Scientist: How does a small protein grip a helical surface where greasy side chains sit among polar groups and positive charges? That is the problem posed by this site on Cmr5, a type III-B CRISPR module-associated protein from Bacteroidaceae.

The target sequence is: MKIKNEYIQKAVEALTQSAIVVNEGYNSVFKGYISGLGASIIQAGLLPSVILYENSPSSRDDKGKVIDAIVYMLVHQFQYTGLKDTSLSNYIISEHLNGNEYKLLLDINEALVAIKLALRMFNSQED

The starting design, an 89-residue minibinder, is: SLLDRLLAEAEASGDPEVQEAKYRLVYMAMSAVFFAEDREQALGFARDAIRAYRFVRRNRDGNDAEFEELRAEYREYLREEHGIELDDD

This is the structural model for those sequences.
């Protein structure tokens, strides 16, 4: 699996459409949130990690924006068009029941790497 | 460790058709380097990436191009973002 320029370009779109990047910058907390999700999926599992981010108590919904960026990548780069009609956690459950969870796991990982690397193109900003 | 967890998840599936997916999960463990938040975490992920890379080199005939490209990418990332030079030969 290699990091493609087209994945980086789509990740730039995902960052702007999710409102993580605004005016060529992003709040520095998102670097940690994106990295933390990627590490958590590997260490604790896909579904628990996604549920925690979808149901974050943050009033800014910042962890939810990370999920939105992943969903954008899955729909627009990886062609998971059925995801438009449901939450990512429900979609993961459905794919697990259909025996497809490994492909989805790998595509989510690839999307997160692309999103993380795309942040290097923008300015990190403190609060 | 991260690699041990990923290999255990692959083994727990019990599906005989996951052999190739097992190597893709090892690839995913190698990509964890990009999720490091500080130098100490980067060093930990780098050690796992070296173990994963060596596992692939020992166990997979002649199809290393994908893993060599990822290795080059994570080595560059570690050097530029964390000041880490890997000795993974």

Colleague: Every structure and outcome here is predicted, with no binding measurements behind it. Each mutant is built from, and compared with, the best binder so far, the incumbent.

Scientist: Take Arg5→Ile, Tyr27→Gln and Ser31→Gly. Binder Arg5 rests on target Gln43 and hydrogen-bonds to its backbone, Tyr27 lies against target Met1 and bonds to the Lys2 backbone, and Ser31 bonds to target Asn109. Is the target predicted to be bound less tightly?

Colleague: Yes, less tightly, the model predicts. Gln27 stays on target Met1 and bonds to its backbone, but Ile5 finds no lasting partner and Gly31 only grazes target Met1 and Val113. Glycine has no hydroxyl for Asn109 and tends to destabilize helices, so it is a plausible culprit.

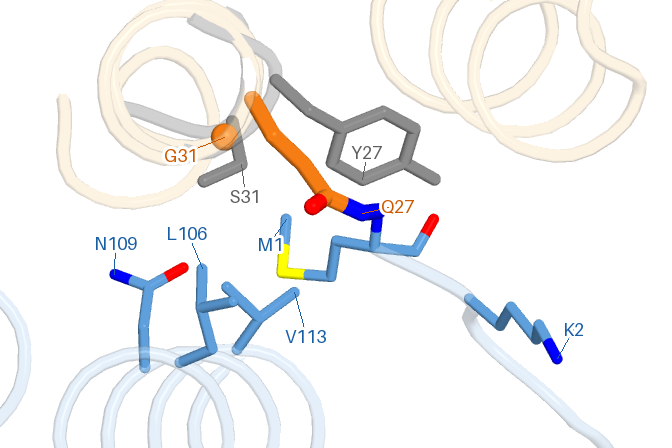
Tyr27→Gln and Ser31→Gly near target Met1, Lys2, Asn109 and Val113, with old side chains gray, new ones orange and target residues blue. In every panel, a dashed line is a polar contact in that particular model; some don't hold up in repeat predictions, and the text doesn't count them.

Scientist: Would Glu9→Tyr, Ser13→Glu and Tyr27→Phe disrupt predicted binding? Of these, only Tyr27 steadily touches the target, at Met1 and Lys2.

Colleague: No, predicted binding looks undisturbed, and the incumbent stays. Positions 9 and 13 remain out of contact. Phe27 keeps target Met1 without the bond to Lys2, while binder Phe45 settles against target Ala39. The tyrosine hydroxyl seems dispensable in this combination.

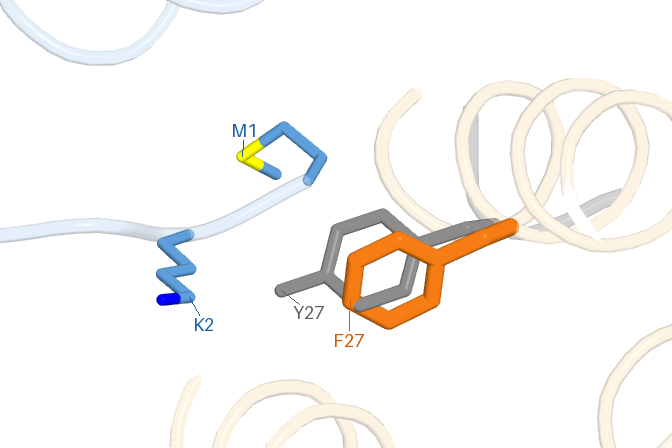
Tyr27→Phe beside target Met1 and Lys2.

Scientist: What's the likely effect of Met28→Gln with Glu81→Ala? Met28, on binder helix 2, nestles among target Ile42, Leu105, Leu106 and Asn109, and Glu81 forms a salt bridge with target Arg120.

Colleague: Likely a large loss in predicted binding, with no reliable placement of the binder. An amide in a greasy patch and a missing charge pair could both contribute.

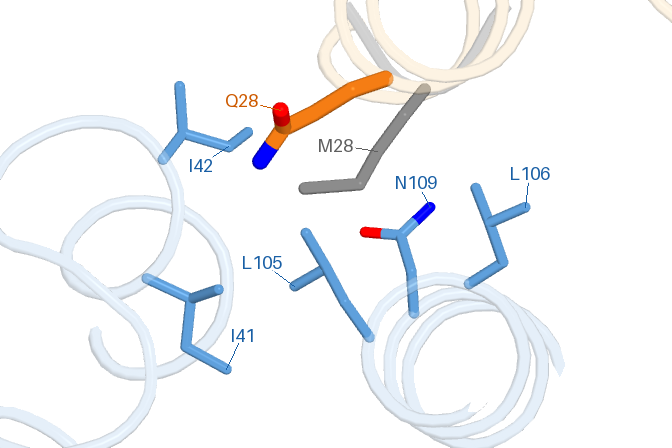
Met28→Gln with target Ile42, Leu105, Leu106 and Asn109.

Scientist: Label Phe34→Val, Phe45→Thr and Tyr77→Lys together as gain, loss or neutral. Phe34 covers target Ile3, Val113 and Leu117, with a backbone hydrogen bond to Lys116. Phe45 skims target Ala39 and Gln43, while Tyr77 bonds to target Lys116 and leans on Leu117.

Colleague: A large predicted loss, and the docking is uncertain. Valine probably covers less of the nonpolar surface, and lysine brings positive charge toward target Lys116 and Arg120.

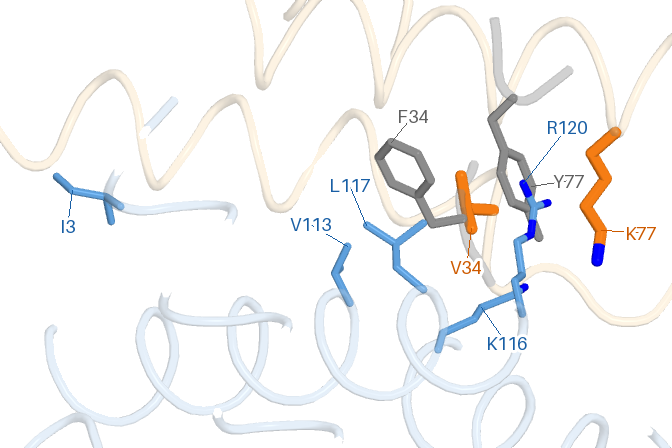
Phe34→Val and Tyr77→Lys near target Ile3, Val113, Lys116, Leu117 and Arg120.

Scientist: Ser31→Glu changes the partner of target Asn109, and Phe34→Arg replaces the ring on target Ile3, Val113 and Leu117. Is this mutant expected to bind less tightly?

Colleague: Yes, far less tightly in the prediction, which gives no dependable complex. Both mutations put charges where they would probably be partly buried, and stripping water from a charge is costly.

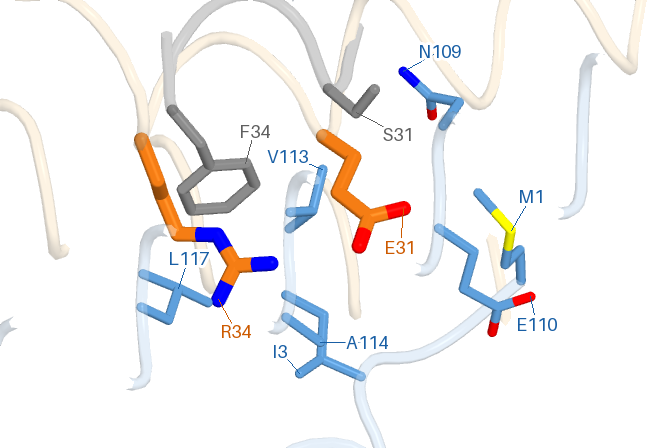
Phe34→Arg and Ser31→Glu laid onto the earlier design's pose, near target Ile3, Asn109, Val113 and Leu117.

Scientist: Would Met28→Ala alone disrupt modelled binding? That is the methionine reaching target Ile42, Leu105, Leu106 and Asn109.

Colleague: Yes, binding is predicted to suffer. Ala28 only brushes target Leu106 and Asn109. Alanine suits a helix well, so the cost probably comes from leaving the hydrophobic patch unfilled.

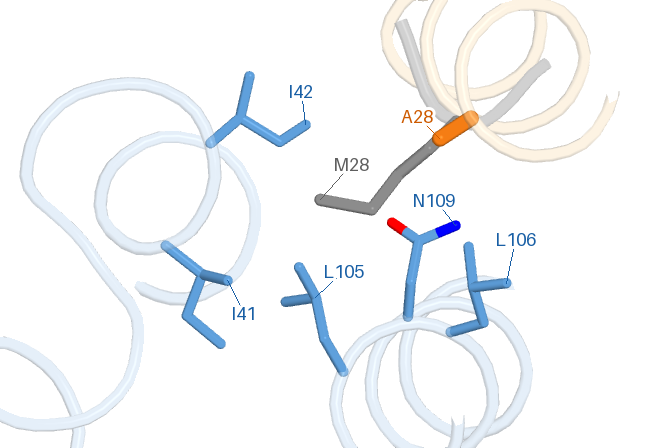
Met28→Ala facing target Ile42, Leu105, Leu106 and Asn109.

Scientist: What's the likely effect of Arg5→Asn, at the contact with target Gln43, plus Met28→Gln in that same patch?

Colleague: Likely a loss in computed binding. Asn5 has no stable contact, and Gln28 holds only target Asn109. Glutamine is nearly as long as methionine, which suggests that nonpolar character matters as well as reach, though the second mutation clouds that reading.

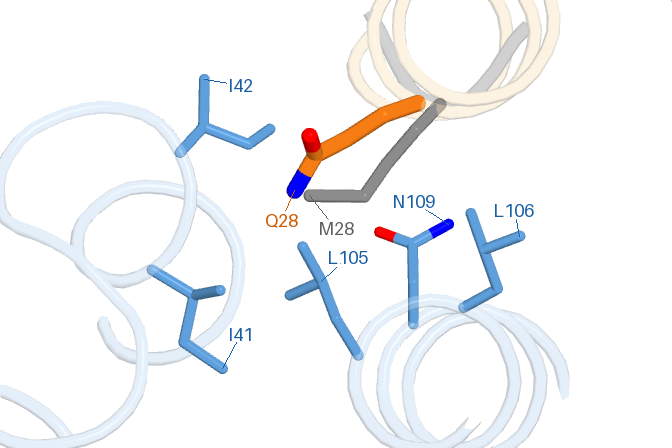
Met28→Gln beside target Ile42, Leu105, Leu106 and Asn109.

Scientist: How would you label Leu6→Gln, Tyr27→Gln and Glu81→Arg? Leu6 has no regular target contact, Tyr27 meets target Met1 and Lys2, and Glu81 pairs with target Arg120.

Colleague: A large predicted loss, without a trustworthy binding geometry. The charge reversal may repel target Arg120, and losing Leu6 could loosen the binder's own fold. Neither is tested separately.

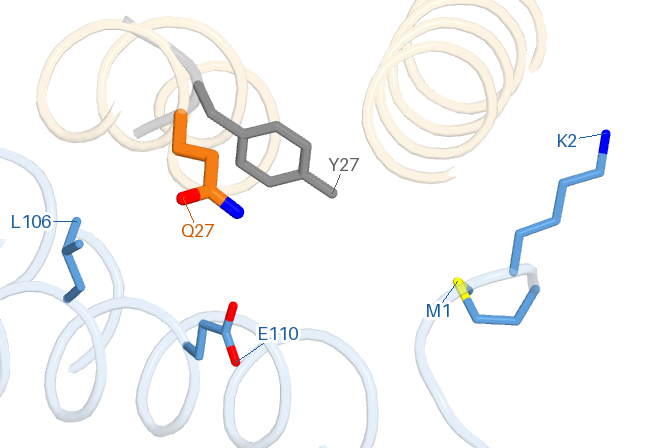
Tyr27→Gln near target Met1, Lys2, Leu106 and Glu110.

Scientist: Arg5→Met by itself changes the helix 1 residue that bonds to target Gln43. Is the target expected to be bound less tightly?

Colleague: No, about equally tightly, as modelled, so the incumbent stands. Binder Met5 makes no persistent contact, implying that the arginine's hydrogen bond adds little. That shifts suspicion for the earlier losses toward the accompanying mutations.

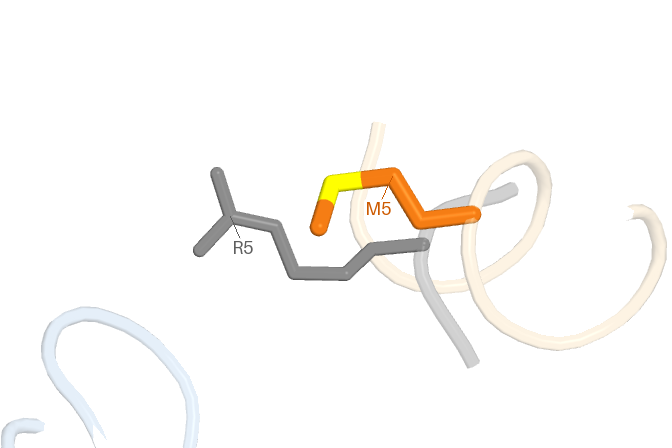
Arg5→Met with the old binder laid onto the new pose, and no target residue near enough to draw.

Scientist: Would Glu69→Gln with Tyr77→Glu disrupt predicted binding? Both are on helix 4, where Glu69 grazes target Lys2 and Tyr77 engages target Lys116 and Leu117.

Colleague: No, computed binding looks undisturbed, and neither is kept. Gln69 brushes target Ile3. Glu77 forms salt bridges with target Lys116 and Arg120, and binder Glu73 also pairs with Arg120. However, binder Glu80 lets go of Arg120, and binder Glu37 leaves target Ser35. The gains and losses may simply cancel.

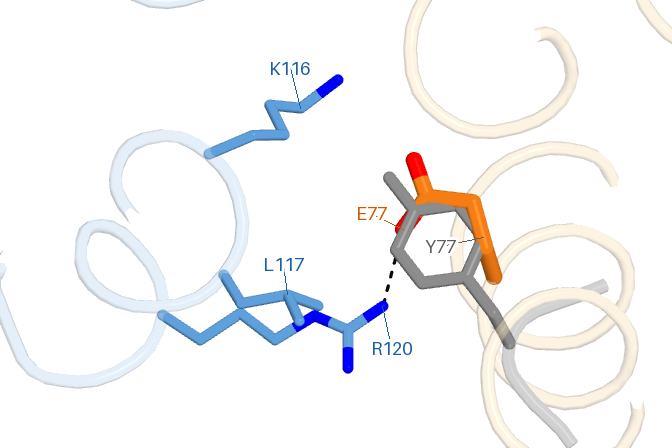
Tyr77→Glu beside target Lys116, Leu117 and Arg120.

Scientist: What's the likely effect of Ala36→Arg and Glu73→Leu? Ala36, in a binder loop, lightly touches target Ser35 and Lys116, and Glu73 just reaches target Ile3.

Colleague: Likely a loss in modelled binding. Arg36 skims target Gln43, Leu73 rests on target Leu117, and binder Glu37 gains a hydrogen bond to target Ser35 and a salt bridge with Lys116. Those contacts look favorable and don't explain the decline.

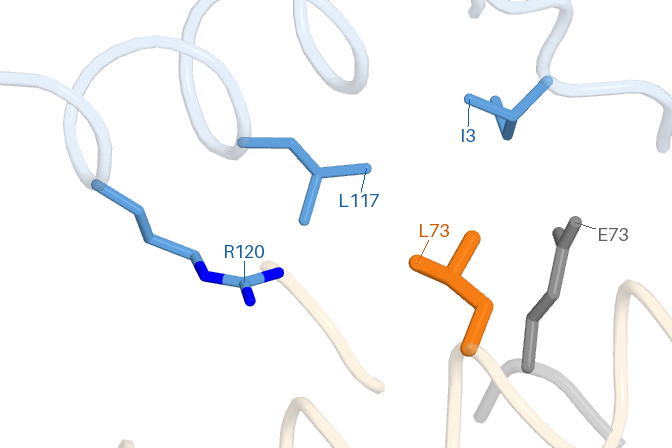
Glu73→Leu near target Ile3, Leu117 and Arg120.

Scientist: Label Arg5→Ile with Ser31→Gly, this time leaving Tyr27 alone. The old residues bond to target Gln43 and Asn109, respectively.

Colleague: A predicted loss, with the binder's position left uncertain. Since position 5 tolerates methionine, I suspect the glycine, although isoleucine is not tested alone.

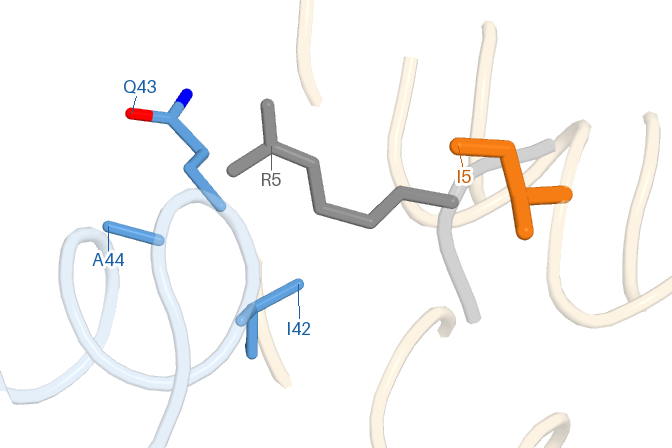
Arg5→Ile laid onto the earlier design's pose, near target Ile42, Gln43 and Ala44.

Scientist: Is the target predicted to be bound less tightly after Phe34→His and Phe45→Val? Phe34 sits on target Ile3, Val113 and Leu117, and Phe45 is at the fringe of target Ala39 and Gln43.

Colleague: Yes, weaker binding is expected, and no convincing arrangement emerges. Histidine is still a ring, but a smaller, more polar one that may suit this aliphatic surface poorly. Valine at 45 could also disturb the binder's internal packing.

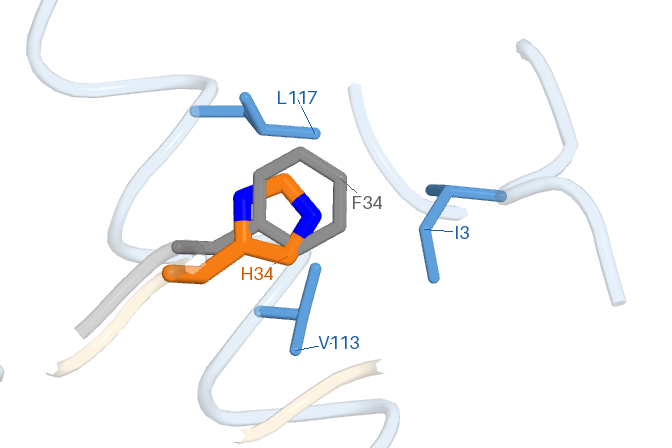
Phe34→His opposite target Ile3, Val113 and Leu117.

Scientist: Would Met28→Tyr with Glu66→Leu disrupt computed binding? Met28 occupies the patch around target Leu105 and Leu106, while Glu66 lies against target Met1 and hydrogen-bonds to its backbone.

Colleague: Yes, severely in the prediction, which cannot place the binder reliably. A rigid ring may not fit where flexible methionine does, and leucine's side chain cannot make the glutamate's hydrogen bond.

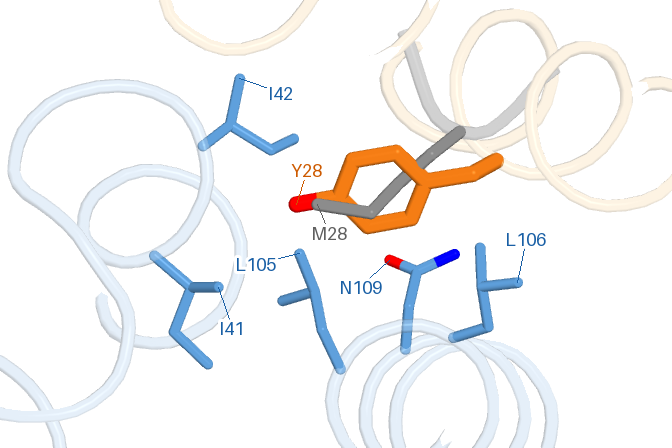
Met28→Tyr among target Ile42, Leu105, Leu106 and Asn109.

Scientist: What's the likely effect of Arg5→Gln with Phe35→Thr? Arg5 meets target Gln43, and Phe35 lies across target Ser35, Gly38, Ile42, Leu112 and Val113.

Colleague: Likely a large loss in predicted binding, with no credible docked structure. Target Gly38 has no side chain, which probably leaves a hollow that a ring fills and threonine cannot. Given the tolerance at position 5, Phe35→Thr is the likelier cause.

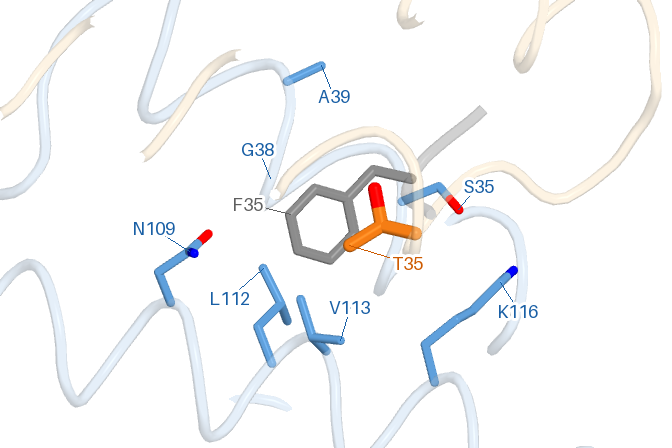
Phe35→Thr facing target Ser35, Gly38, Ala39, Leu112 and Val113.

Scientist: Label Ser31→Thr as gain, loss or neutral. The serine hydrogen-bonds to target Asn109.

Colleague: A predicted gain, and this mutant becomes the incumbent. Thr31 keeps the bond to target Asn109 and adds packing against Val113. Its hydroxyl and extra methyl group seem to suit a spot where polar and nonpolar target surfaces meet.

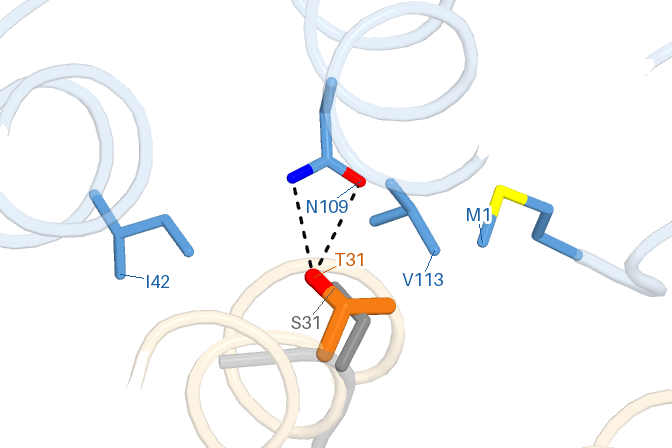
Ser31→Thr with target Met1, Ile42, Asn109 and Val113.

Scientist: With Thr31 in place, will Met28→Gln, Phe34→Ala and Glu69→Gln weaken predicted binding? Met28 contacts target Ile42, Leu105, Leu106 and Asn109, Phe34 covers target Ile3, Val113 and Leu117, and Glu69 now rests on target Lys2.

Colleague: Yes, the model predicts much weaker binding and offers no reliable complex. Giving up nonpolar contact at both 28 and 34 probably removes much of helix 2's hold.

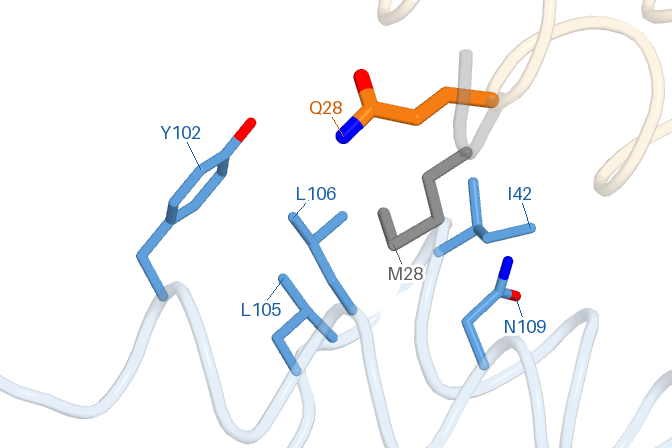
Met28→Gln near target Ile42, Tyr102, Leu105, Leu106 and Asn109.

Scientist: Would Leu2→Tyr, Val33→Ile and Arg39→Glu disrupt modelled binding? Leu2 touches target Ile42, and the other two have no steady contact.

Colleague: No, they enhance predicted binding, and all three enter the incumbent. Tyr2 spans target Ile42 and Gln43, while Ile33 and Glu39 stay clear of the target. The broader ring may help, but so might changes in the binder's packing or charge.

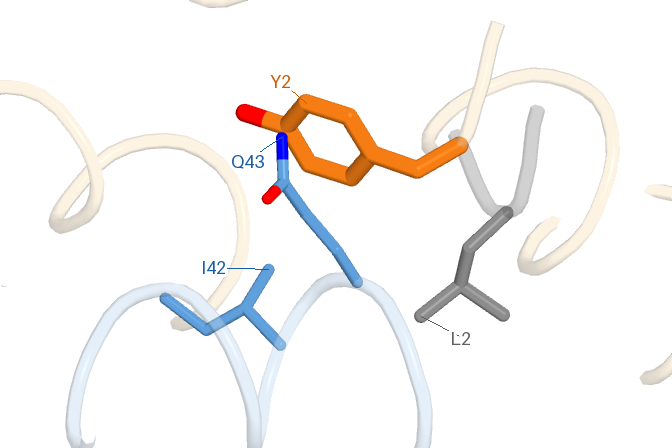
Leu2→Tyr beside target Ile42 and Gln43.

Scientist: What's the likely effect of Ser13→Thr with Gly14→Arg? Both sit in a binder loop, without sustained target contact.

Colleague: Likely a gain in computed binding, and both are carried forward. Neither new residue engages the target. Elsewhere, binder Ala21 now packs against target Tyr102 and hydrogen-bonds to it through its own backbone, and Thr31 reaches target Met1. Replacing a flexible glycine might adjust how helix 2 sits, but any such effect is indirect.

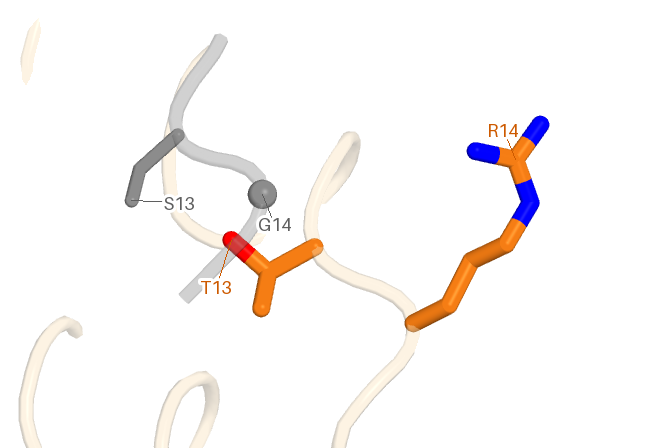
Ser13→Thr and Gly14→Arg with the old binder laid onto the new pose, and no target residue near enough to draw.

Scientist: Which design is best overall?

Colleague: That last mutant, carrying Leu2→Tyr, Ser13→Thr, Gly14→Arg, Ser31→Thr, Val33→Ile and Arg39→Glu. Its predicted binding is far better than the starting design's, and its interface is confidently modelled.

Its sequence is: SYLDRLLAEAEATRDPEVQEAKYRLVYMAMTAIFFAEDEEQALGFARDAIRAYRFVRRNRDGNDAEFEELRAEYREYLREEHGIELDDD

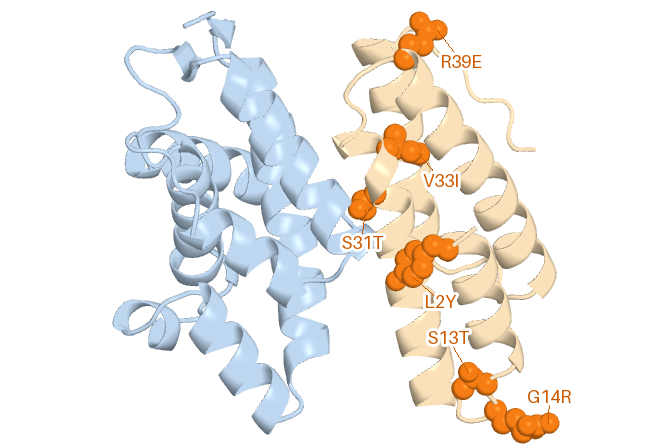
The whole final complex, with the target pale blue, the binder pale orange and side chains that differ from the start as orange spheres.

Scientist: So what does this target want from a binder?

Colleague: The predictions favor a hydrophobic face on binder helix 2. Met28 supplies a long, flexible side chain for target Leu105 and Leu106. Phe34 covers target Ile3, Val113 and Leu117, and Phe35 lies over target Gly38 between Ile42 and Leu112. Among these, Thr31 offers a hydroxyl to target Asn109 and a methyl to its nonpolar neighbors. The evidence is cleanest at 28 and 31, since the phenylalanines change only alongside other residues.

Around that core, the favored design places Tyr2 on target Ile42, Ala21 and Leu25 on target Tyr102, and Glu66 at the target's Met1 backbone. Glu80 and Glu81 pair with target Arg120. Position 5 tolerates methionine, and 27 and 77 show some latitude.

The predictions argue against small or polar replacements at 28, 34 and 35 and, more tentatively, against tyrosine at 28, glycine or glutamate at 31, and positive charge facing target Lys116 and Arg120.